An aspartate on one of the target's helices sits in the middle of an acidic patch, where three arginines of the starting design meet it. The target is a predicted nuclease of the RNase H fold, HicB family, from Succinivibrio dextrinosolvens, possibly just one domain of it. Nothing here is measured in a lab: every structure and every effect is computed.

The target sequence is: MEKDNLLKYKNYIGSIEYNLKDKVLFGKFLFIDDLISYEGETLGDLEGNFKEAVDDYLQTCAEFGKKPQKSYRGSFNIRTTPLIHHRLSYYAKAKGVSLNRLITDIFNSYIENNQKNI

The starting design, a 72-residue minibinder, is: SLYEIIVAQGPAEAREEVLGRMREMVKEYSKPTLLVMIQDLANRLMAHFKDPSQVRKADALIRELRKIVRAQ

Here is the predicted structure of the unmutated complex.
């Protein structure tokens, strides 16, 4: 279900980390630009404080009329045609890169072009 | 000010005094005013603290302050 060091609540993902010097568990929201952190002395405290940090973030956004950022892991499914799949696989082989890398490069190019238009 | 207390003592050490002062302030100021004041405080503390542990403790204290105001 979850990776070893991940907390999940209301579609937010947070890390589980340990500060050896202070002997506390801590973490931060992942895959968003805002730096939001939390800590706890136990895993139960850490989970509770993470959930409170998520609820606090969402309520603060609402109070100030801000749209909350979404958390994206970077993994998703695409269904396409056999012809597109074959052609992209051919070009990836010709370039000496994986299909995933080729497609990621295509996504980056599209994003860069659309940033210039927006 | 709450900022001066937190900076002088550290967020963990200042916690009880700062929470106590907020409980008194809710009697004198409106909820929207207090939320703006807390956000200004949060922005100043984020600019001040460099140590990640102090930043986390300051974040936690700010969340506790918002909880006090929101409970009104």
């Amino acid at each position: 279900m979850e990776k070893d060091n991940l907390l999940k609540y209301k579609n937010y993902i947070g890390s589980i980390e340990y500060n050896l010097k202070d002997k506390v568990l801590f973490g931060k929201f992942l895959f968003i630009d805002d730096l939001i952190s939390y800590e706890g002395e136990t895993l139960g405290d850490l989970e509770g404080n993470f959930k409170e940090a998520v609820d606090d973030y969402l309520q603060t956004c609402a109070e100030f009329g801000k749209k909350p950022q979404k958390s994206y892991r970077g993994s998703f499914n695409i269904r396409t045609t056999p012809l597109i799949h074959h052609r992209l696989s051919y070009y990836a082989k010709a370039k000496g890169v994986s299909l995933n890398r080729l497609i990621t490069d295509i996504f980056n190019s599209y994003i860069e072009n659309n940033q210039k238009n927006i | 000010s709450l900022y001066e207390i937190i900076v002088a003592q550290g967020p963990a050490e200042a916690r009880e005094e700062v929470l106590g002062r907020m409980r008194e302030m809710v009697k004198e100021y409106s909820k929207p005013t207090l939320l703006v004041m807390i956000q200004d405080l949060a922005n100043r503390l984020m600019a001040h603290f460099k140590d990640p542990s102090q930043v986390r403790k300051a974040d936690a204290l700010i969340r506790e302050l918002r909880k006090i105001v929101r409970a009104q």

That aspartate is the target's Asp56. The binder's fourth helix runs past it and on to a strand carrying the target's Ser37 and Glu39, while its third helix lies against the target's Glu63 and Phe64. Each trial makes one mutation in the binder and is compared with the incumbent, the best design so far.

The first trial, arginine 70 to tyrosine, behaves in the prediction as a severely compromised binder. From the fourth helix, Arg70 forms salt bridges with the target's Asp56 and Glu63, hydrogen-bonds to its Thr60 and rests against its Gln59. The tyrosine variant cannot be placed reliably, probably because a neutral ring cannot pair with two carboxylates.

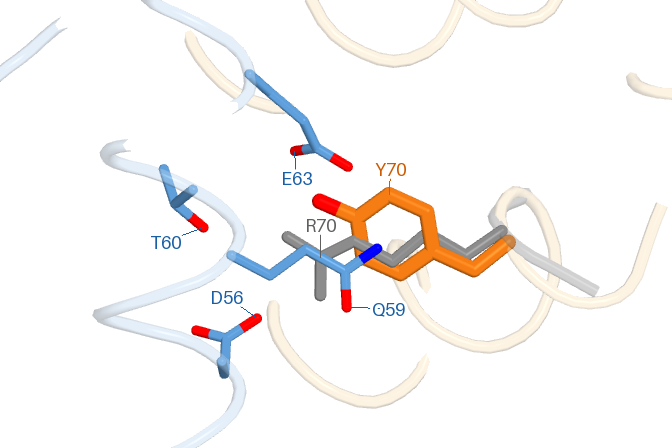
Arginine 70 (gray) to tyrosine (orange), overlaid on the earlier pose, with the target's Asp56, Gln59, Thr60 and Glu63 in blue. Each close-up shows one of several predicted models, with close polar atoms joined by dashes; the text goes by what most predictions agree on, which may be fewer bonds.

What valine 36 to alanine produces is tighter predicted binding, and the variant becomes the incumbent. Both side chains, on the third helix, only graze the target's Phe64, so the contacts do not explain the gain. Alanine's greater preference for helices may contribute.

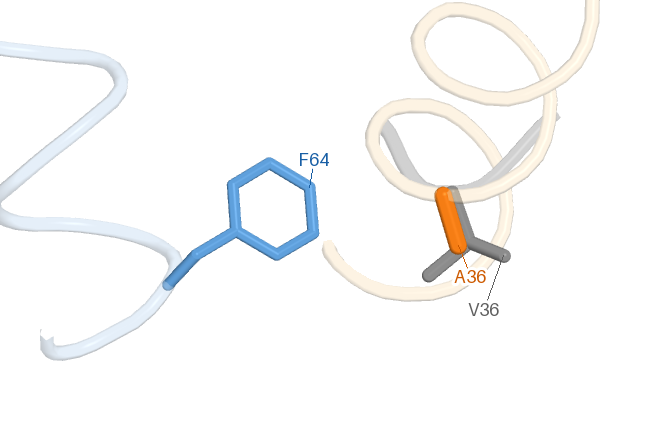
Valine 36 to alanine, beside the target's Phe64.

Lysine 67 to arginine brings no real change in computed affinity, and the lysine stays. Either residue makes a salt bridge from the fourth helix to the target's Glu52, which seems to accept both kinds of positive group.

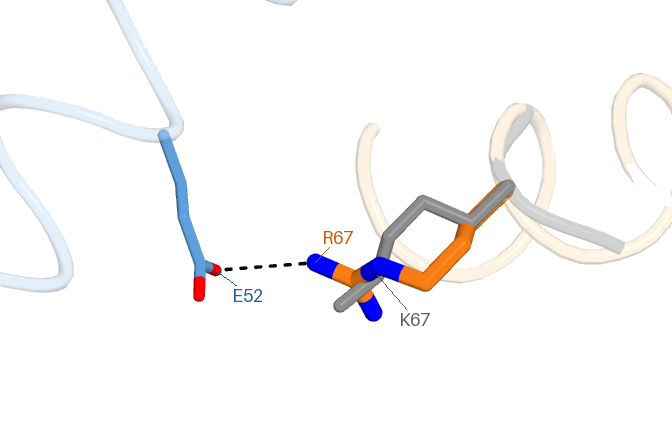
Lysine 67 to arginine, with the target's Glu52.

The proline 52 to glutamate variant is predicted to bind better, and it takes over as incumbent, keeping Ala36. The proline, in the fourth helix, has no lasting contact with the target, and the glutamate just brushes the target's Phe26. So light a touch hardly accounts for the improvement, which might instead come from freeing the backbone of proline's ring.

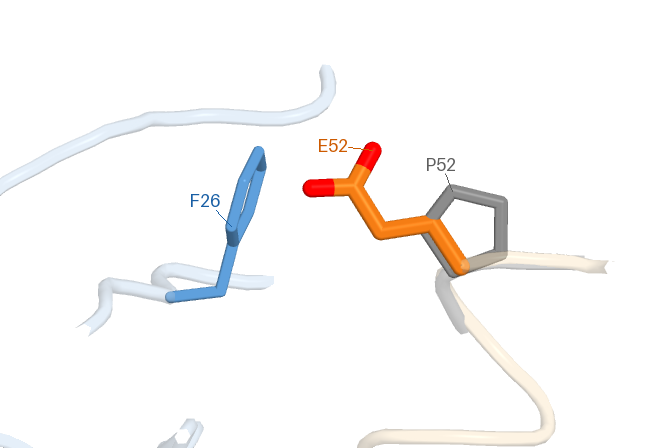
The binder's proline 52 to glutamate, near the target's Phe26.

Lysine 67 to leucine is modelled as a badly weakened binder. The salt bridge to the target's Glu52 disappears, and leucine finds no stable contact in its place. Since arginine is tolerated, the position appears to need a positive charge on a long side chain.

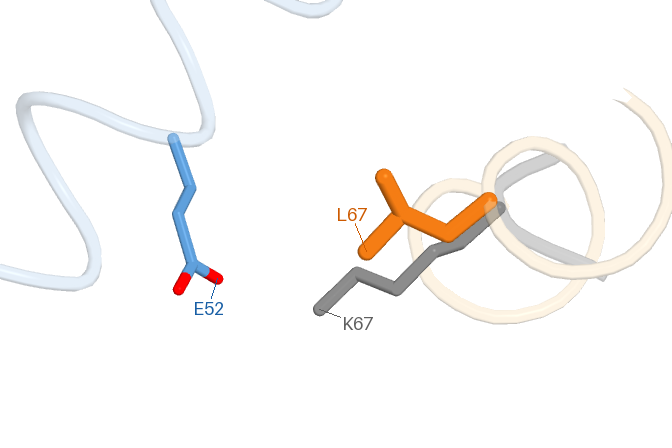
Lysine 67 to leucine, with the target's Glu52.

Arginine 66 to glutamate produces far weaker predicted binding. Arg66, on the fourth helix, lies against the target's Asp56 and forms a salt bridge with it, whereas the variant has no dependable placement. The mutation removes that pairing and probably adds repulsion between like charges.

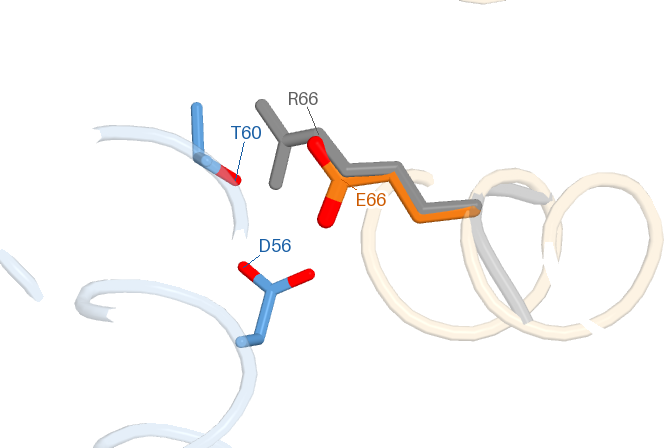
Arginine 66 to glutamate, overlaid on the earlier pose, with the target's Asp56 and Thr60.

For lysine 57 to asparagine, the prediction is a large loss in affinity. Lys57, early in the fourth helix, makes a salt bridge with Glu39 on the target's strand. Asparagine only skims that glutamate, presumably being too short and lacking the charge to hold it.

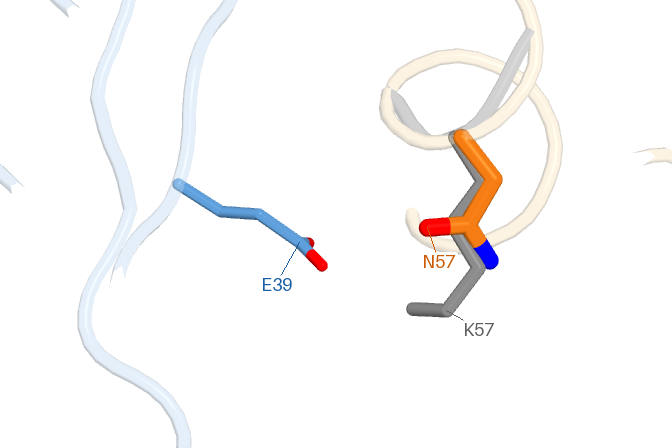
Lysine 57 to asparagine, with the target's Glu39.

The arginine 63 to tyrosine variant is expected to bind much worse. From the middle of the fourth helix, Arg63 hydrogen-bonds to the backbone of the target's Ser37 and lies across its Ala53 and Asp56, linking strand and helix. With tyrosine the binding position becomes uncertain, which suggests that a stiff ring cannot follow the same path.

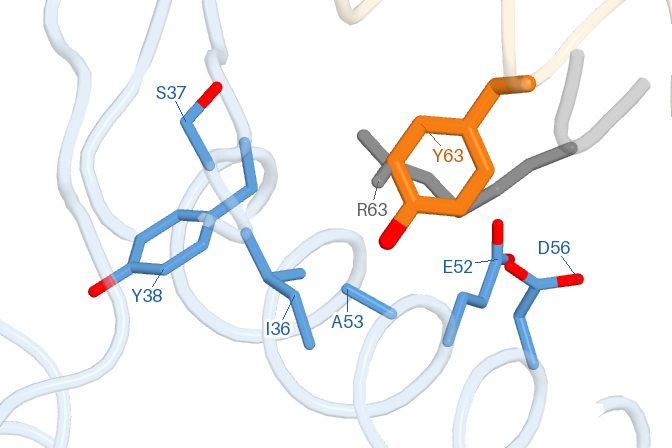
Arginine 63 to tyrosine, among the target's Ile36, Ser37, Tyr38, Glu52, Ala53 and Asp56.

Leucine 35 to histidine acts, in the model, as a heavily impaired binder. The binder's Leu35, on the third helix, nestles against the target's Glu63, and the histidine variant yields no trustworthy complex. A polar ring may fit poorly where a greasy side chain sat, or may disturb the binder's own packing.

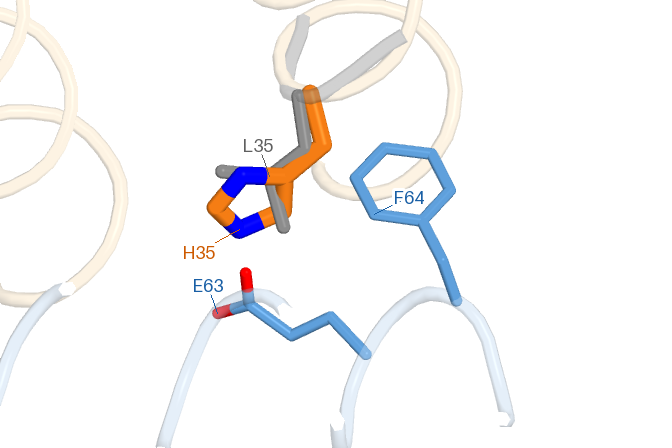
The binder's leucine 35 to histidine, overlaid on the earlier pose, with the target's Glu63 and Phe64.

Glutamine 39 to tryptophan leaves predicted binding essentially unaltered, so the glutamine remains. Both residues lean on the target's Phe64 from the third helix. There is apparently room for a large aromatic ring, but no reward for it.

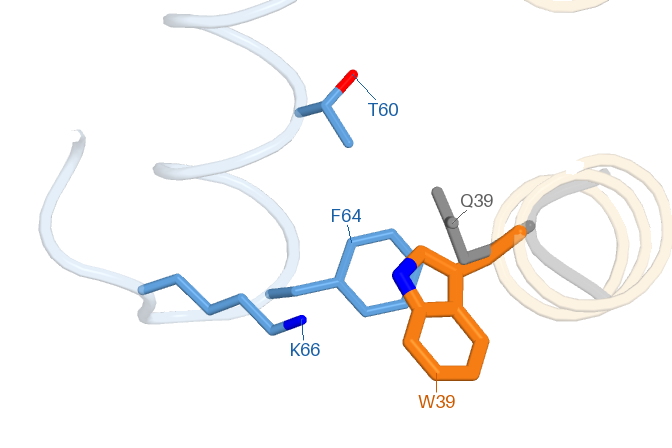
Glutamine 39 to tryptophan, with the target's Thr60, Phe64 and Lys66.

Arginine 66 to tyrosine gives a steep loss in computed affinity. Where arginine pairs with the target's Asp56, tyrosine leaves the binder without a credible placement. Tyrosine is neutral, so losing the arginine seems damaging even when no negative charge is added.

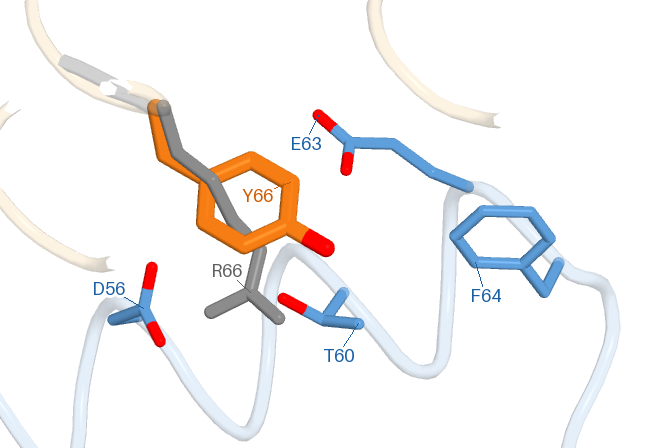
Arginine 66 to tyrosine, overlaid on the earlier pose, with the target's Asp56, Thr60, Glu63 and Phe64.

The valine 55 to proline variant is predicted to bind about equally, and is not kept. Each residue makes only glancing contact with the target's Ser37. Proline often breaks helices, but may be tolerated here because it lies near the start of the fourth.

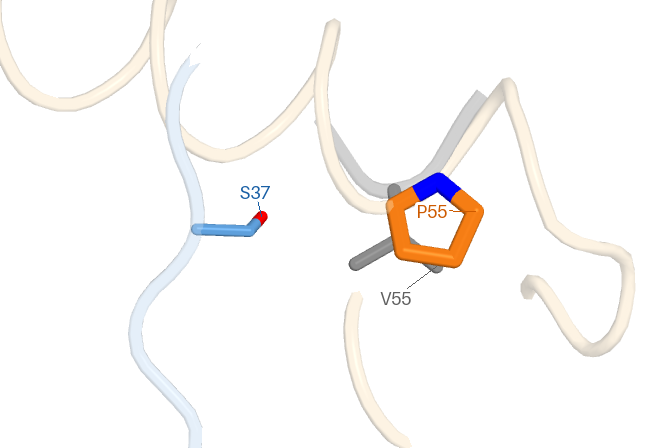
Valine 55 to proline, beside the target's Ser37.

Arginine 63 to threonine comes out as a far poorer binder in the prediction. Arginine's hold on the target's Ser37 backbone, Ala53 and Asp56 gives way to an uncertain complex. A small polar residue does no better than tyrosine, so arginine's reach and charge probably matter more than bulk.

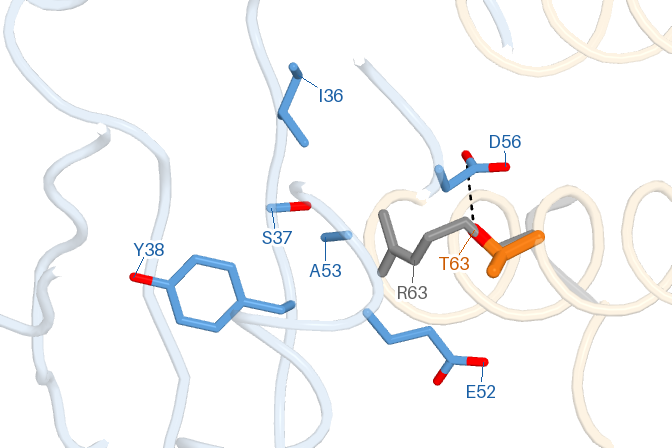
Arginine 63 to threonine, among the target's Ile36, Ser37, Tyr38, Glu52, Ala53 and Asp56.

What arginine 63 to glutamate produces is much weaker modelled binding, again with no reliable placement. Glutamate cannot donate arginine's hydrogen bond to the target's Ser37 backbone, and it would put a negative charge beside the target's Asp56. All three replacements lack a long, positive hydrogen-bond donor, which is the likely common cause.

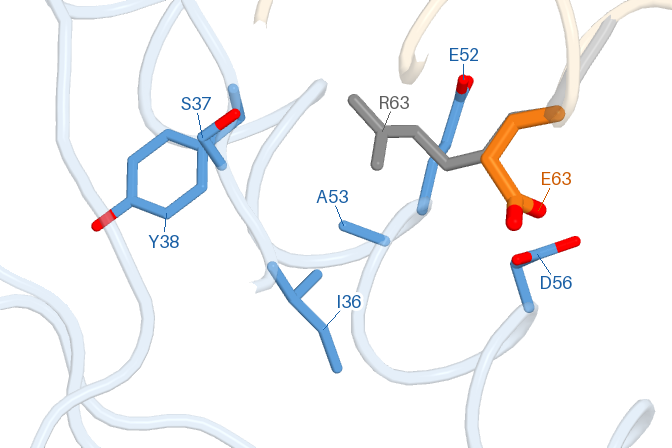
Arginine 63 to glutamate, overlaid on the earlier pose, with the target's Ile36, Ser37, Tyr38, Glu52, Ala53 and Asp56.

Arginine 56 to lysine means a large drop in predicted affinity. The binder's Arg56, on the fourth helix, spreads over the target's Phe26, Ser37 and Glu39, and forms a salt bridge with that glutamate. Lysine keeps the charge, yet the variant cannot be positioned with any certainty. Arginine's flat guanidinium group probably supplies packing that an amine cannot.

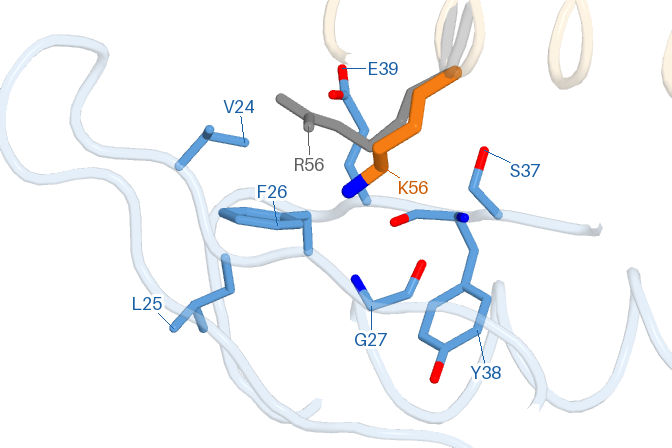
The binder's arginine 56 to lysine, overlaid on the earlier pose, with the target's Phe26, Ser37, Tyr38 and Glu39.

The aspartate 59 to glutamine variant is expected to bind better, and becomes the incumbent, retaining Ala36 and Glu52. The aspartate, on the fourth helix, hydrogen-bonds to both the side chain and the backbone of the target's Ser37. Glutamine keeps both bonds and adds one to the backbone of the target's Leu35, in the adjoining loop. Its longer reach and an amide that both donates and accepts probably explain the gain.

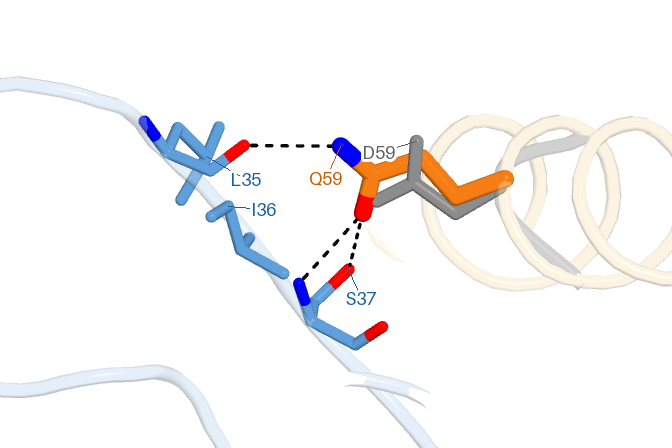
The binder's aspartate 59 to glutamine, with the target's Leu35, Ile36 and Ser37.

Glutamine 59 to threonine behaves as a greatly weakened binder in the model. The hydrogen bonds to the target's Leu35 and Ser37 are lost, leaving faint contact with the serine. Threonine is polar too, but seems too short to reach the partners that aspartate and glutamine find.

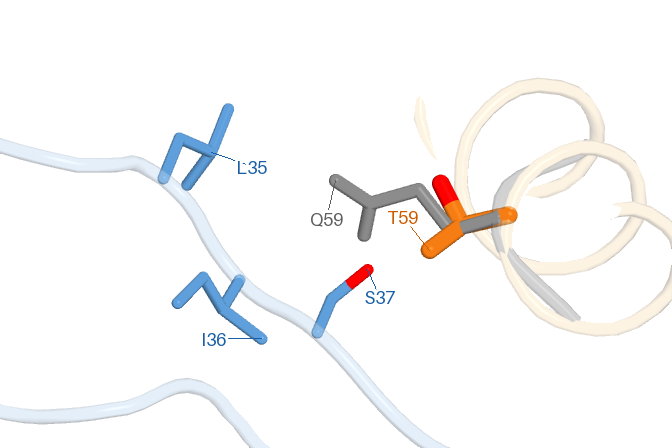
The binder's glutamine 59 to threonine, with the target's Leu35, Ile36 and Ser37.

Arginine 66 to threonine produces far weaker computed binding. In this incumbent, Arg66 hydrogen-bonds to the target's Thr60 as well as pairing with its Asp56, which threonine hardly reaches. Elsewhere the binder's Glu52 settles against the target's Phe26, its Arg56 against Tyr38, and its Lys57 pairs with the target's Asp22, but these do not compensate. As with glutamate and tyrosine, the missing salt bridge is the likely cause.

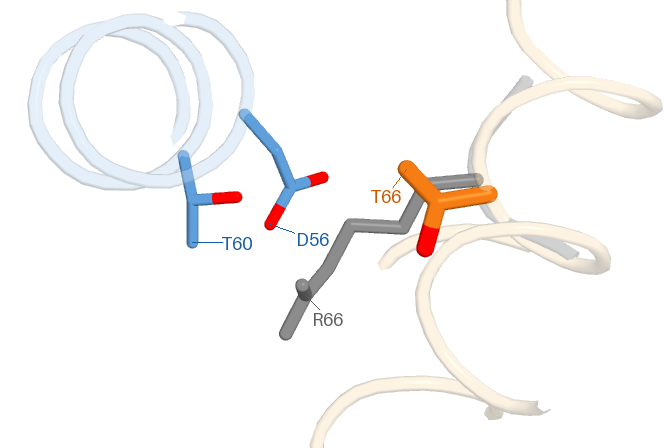
Arginine 66 to threonine, with the target's Asp56 and Thr60.

The best design overall carries valine 36 to alanine, proline 52 to glutamate and aspartate 59 to glutamine. It is predicted to bind far better than the starting design, with a confidently modelled interface.

Its sequence is: SLYEIIVAQGPAEAREEVLGRMREMVKEYSKPTLLAMIQDLANRLMAHFKDESQVRKAQALIRELRKIVRAQ

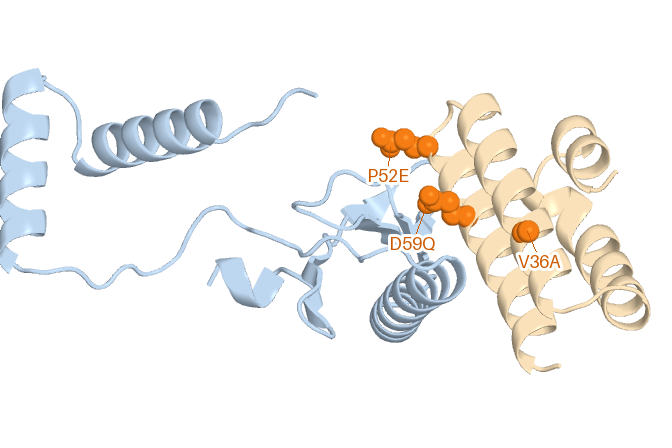
The final complex, with the target in pale blue, the binder in pale orange and the side chains that differ from the start as orange spheres.

For this target, the predictions favor a helix with long, positive side chains facing the acidic patch. That means binder arginines at 63, 66 and 70 around the target's Asp56, and lysine or arginine at 67 for the target's Glu52. Along the target's strand, they favor the binder's Arg56 over Phe26, Lys57 opposite Glu39, and Gln59 bonding to the Ser37 and Leu35 backbone. On the binder's third helix, leucine is preferred to histidine at 35, while 39 accepts glutamine or tryptophan. Alanine at 36 and glutamate at 52 are favored too, for less clear reasons.

The changes to avoid, by the same predictions, are neutral or acidic replacements for those positive residues, a short side chain such as threonine at binder position 59, and lysine at binder position 56, where charge alone appears not to be enough.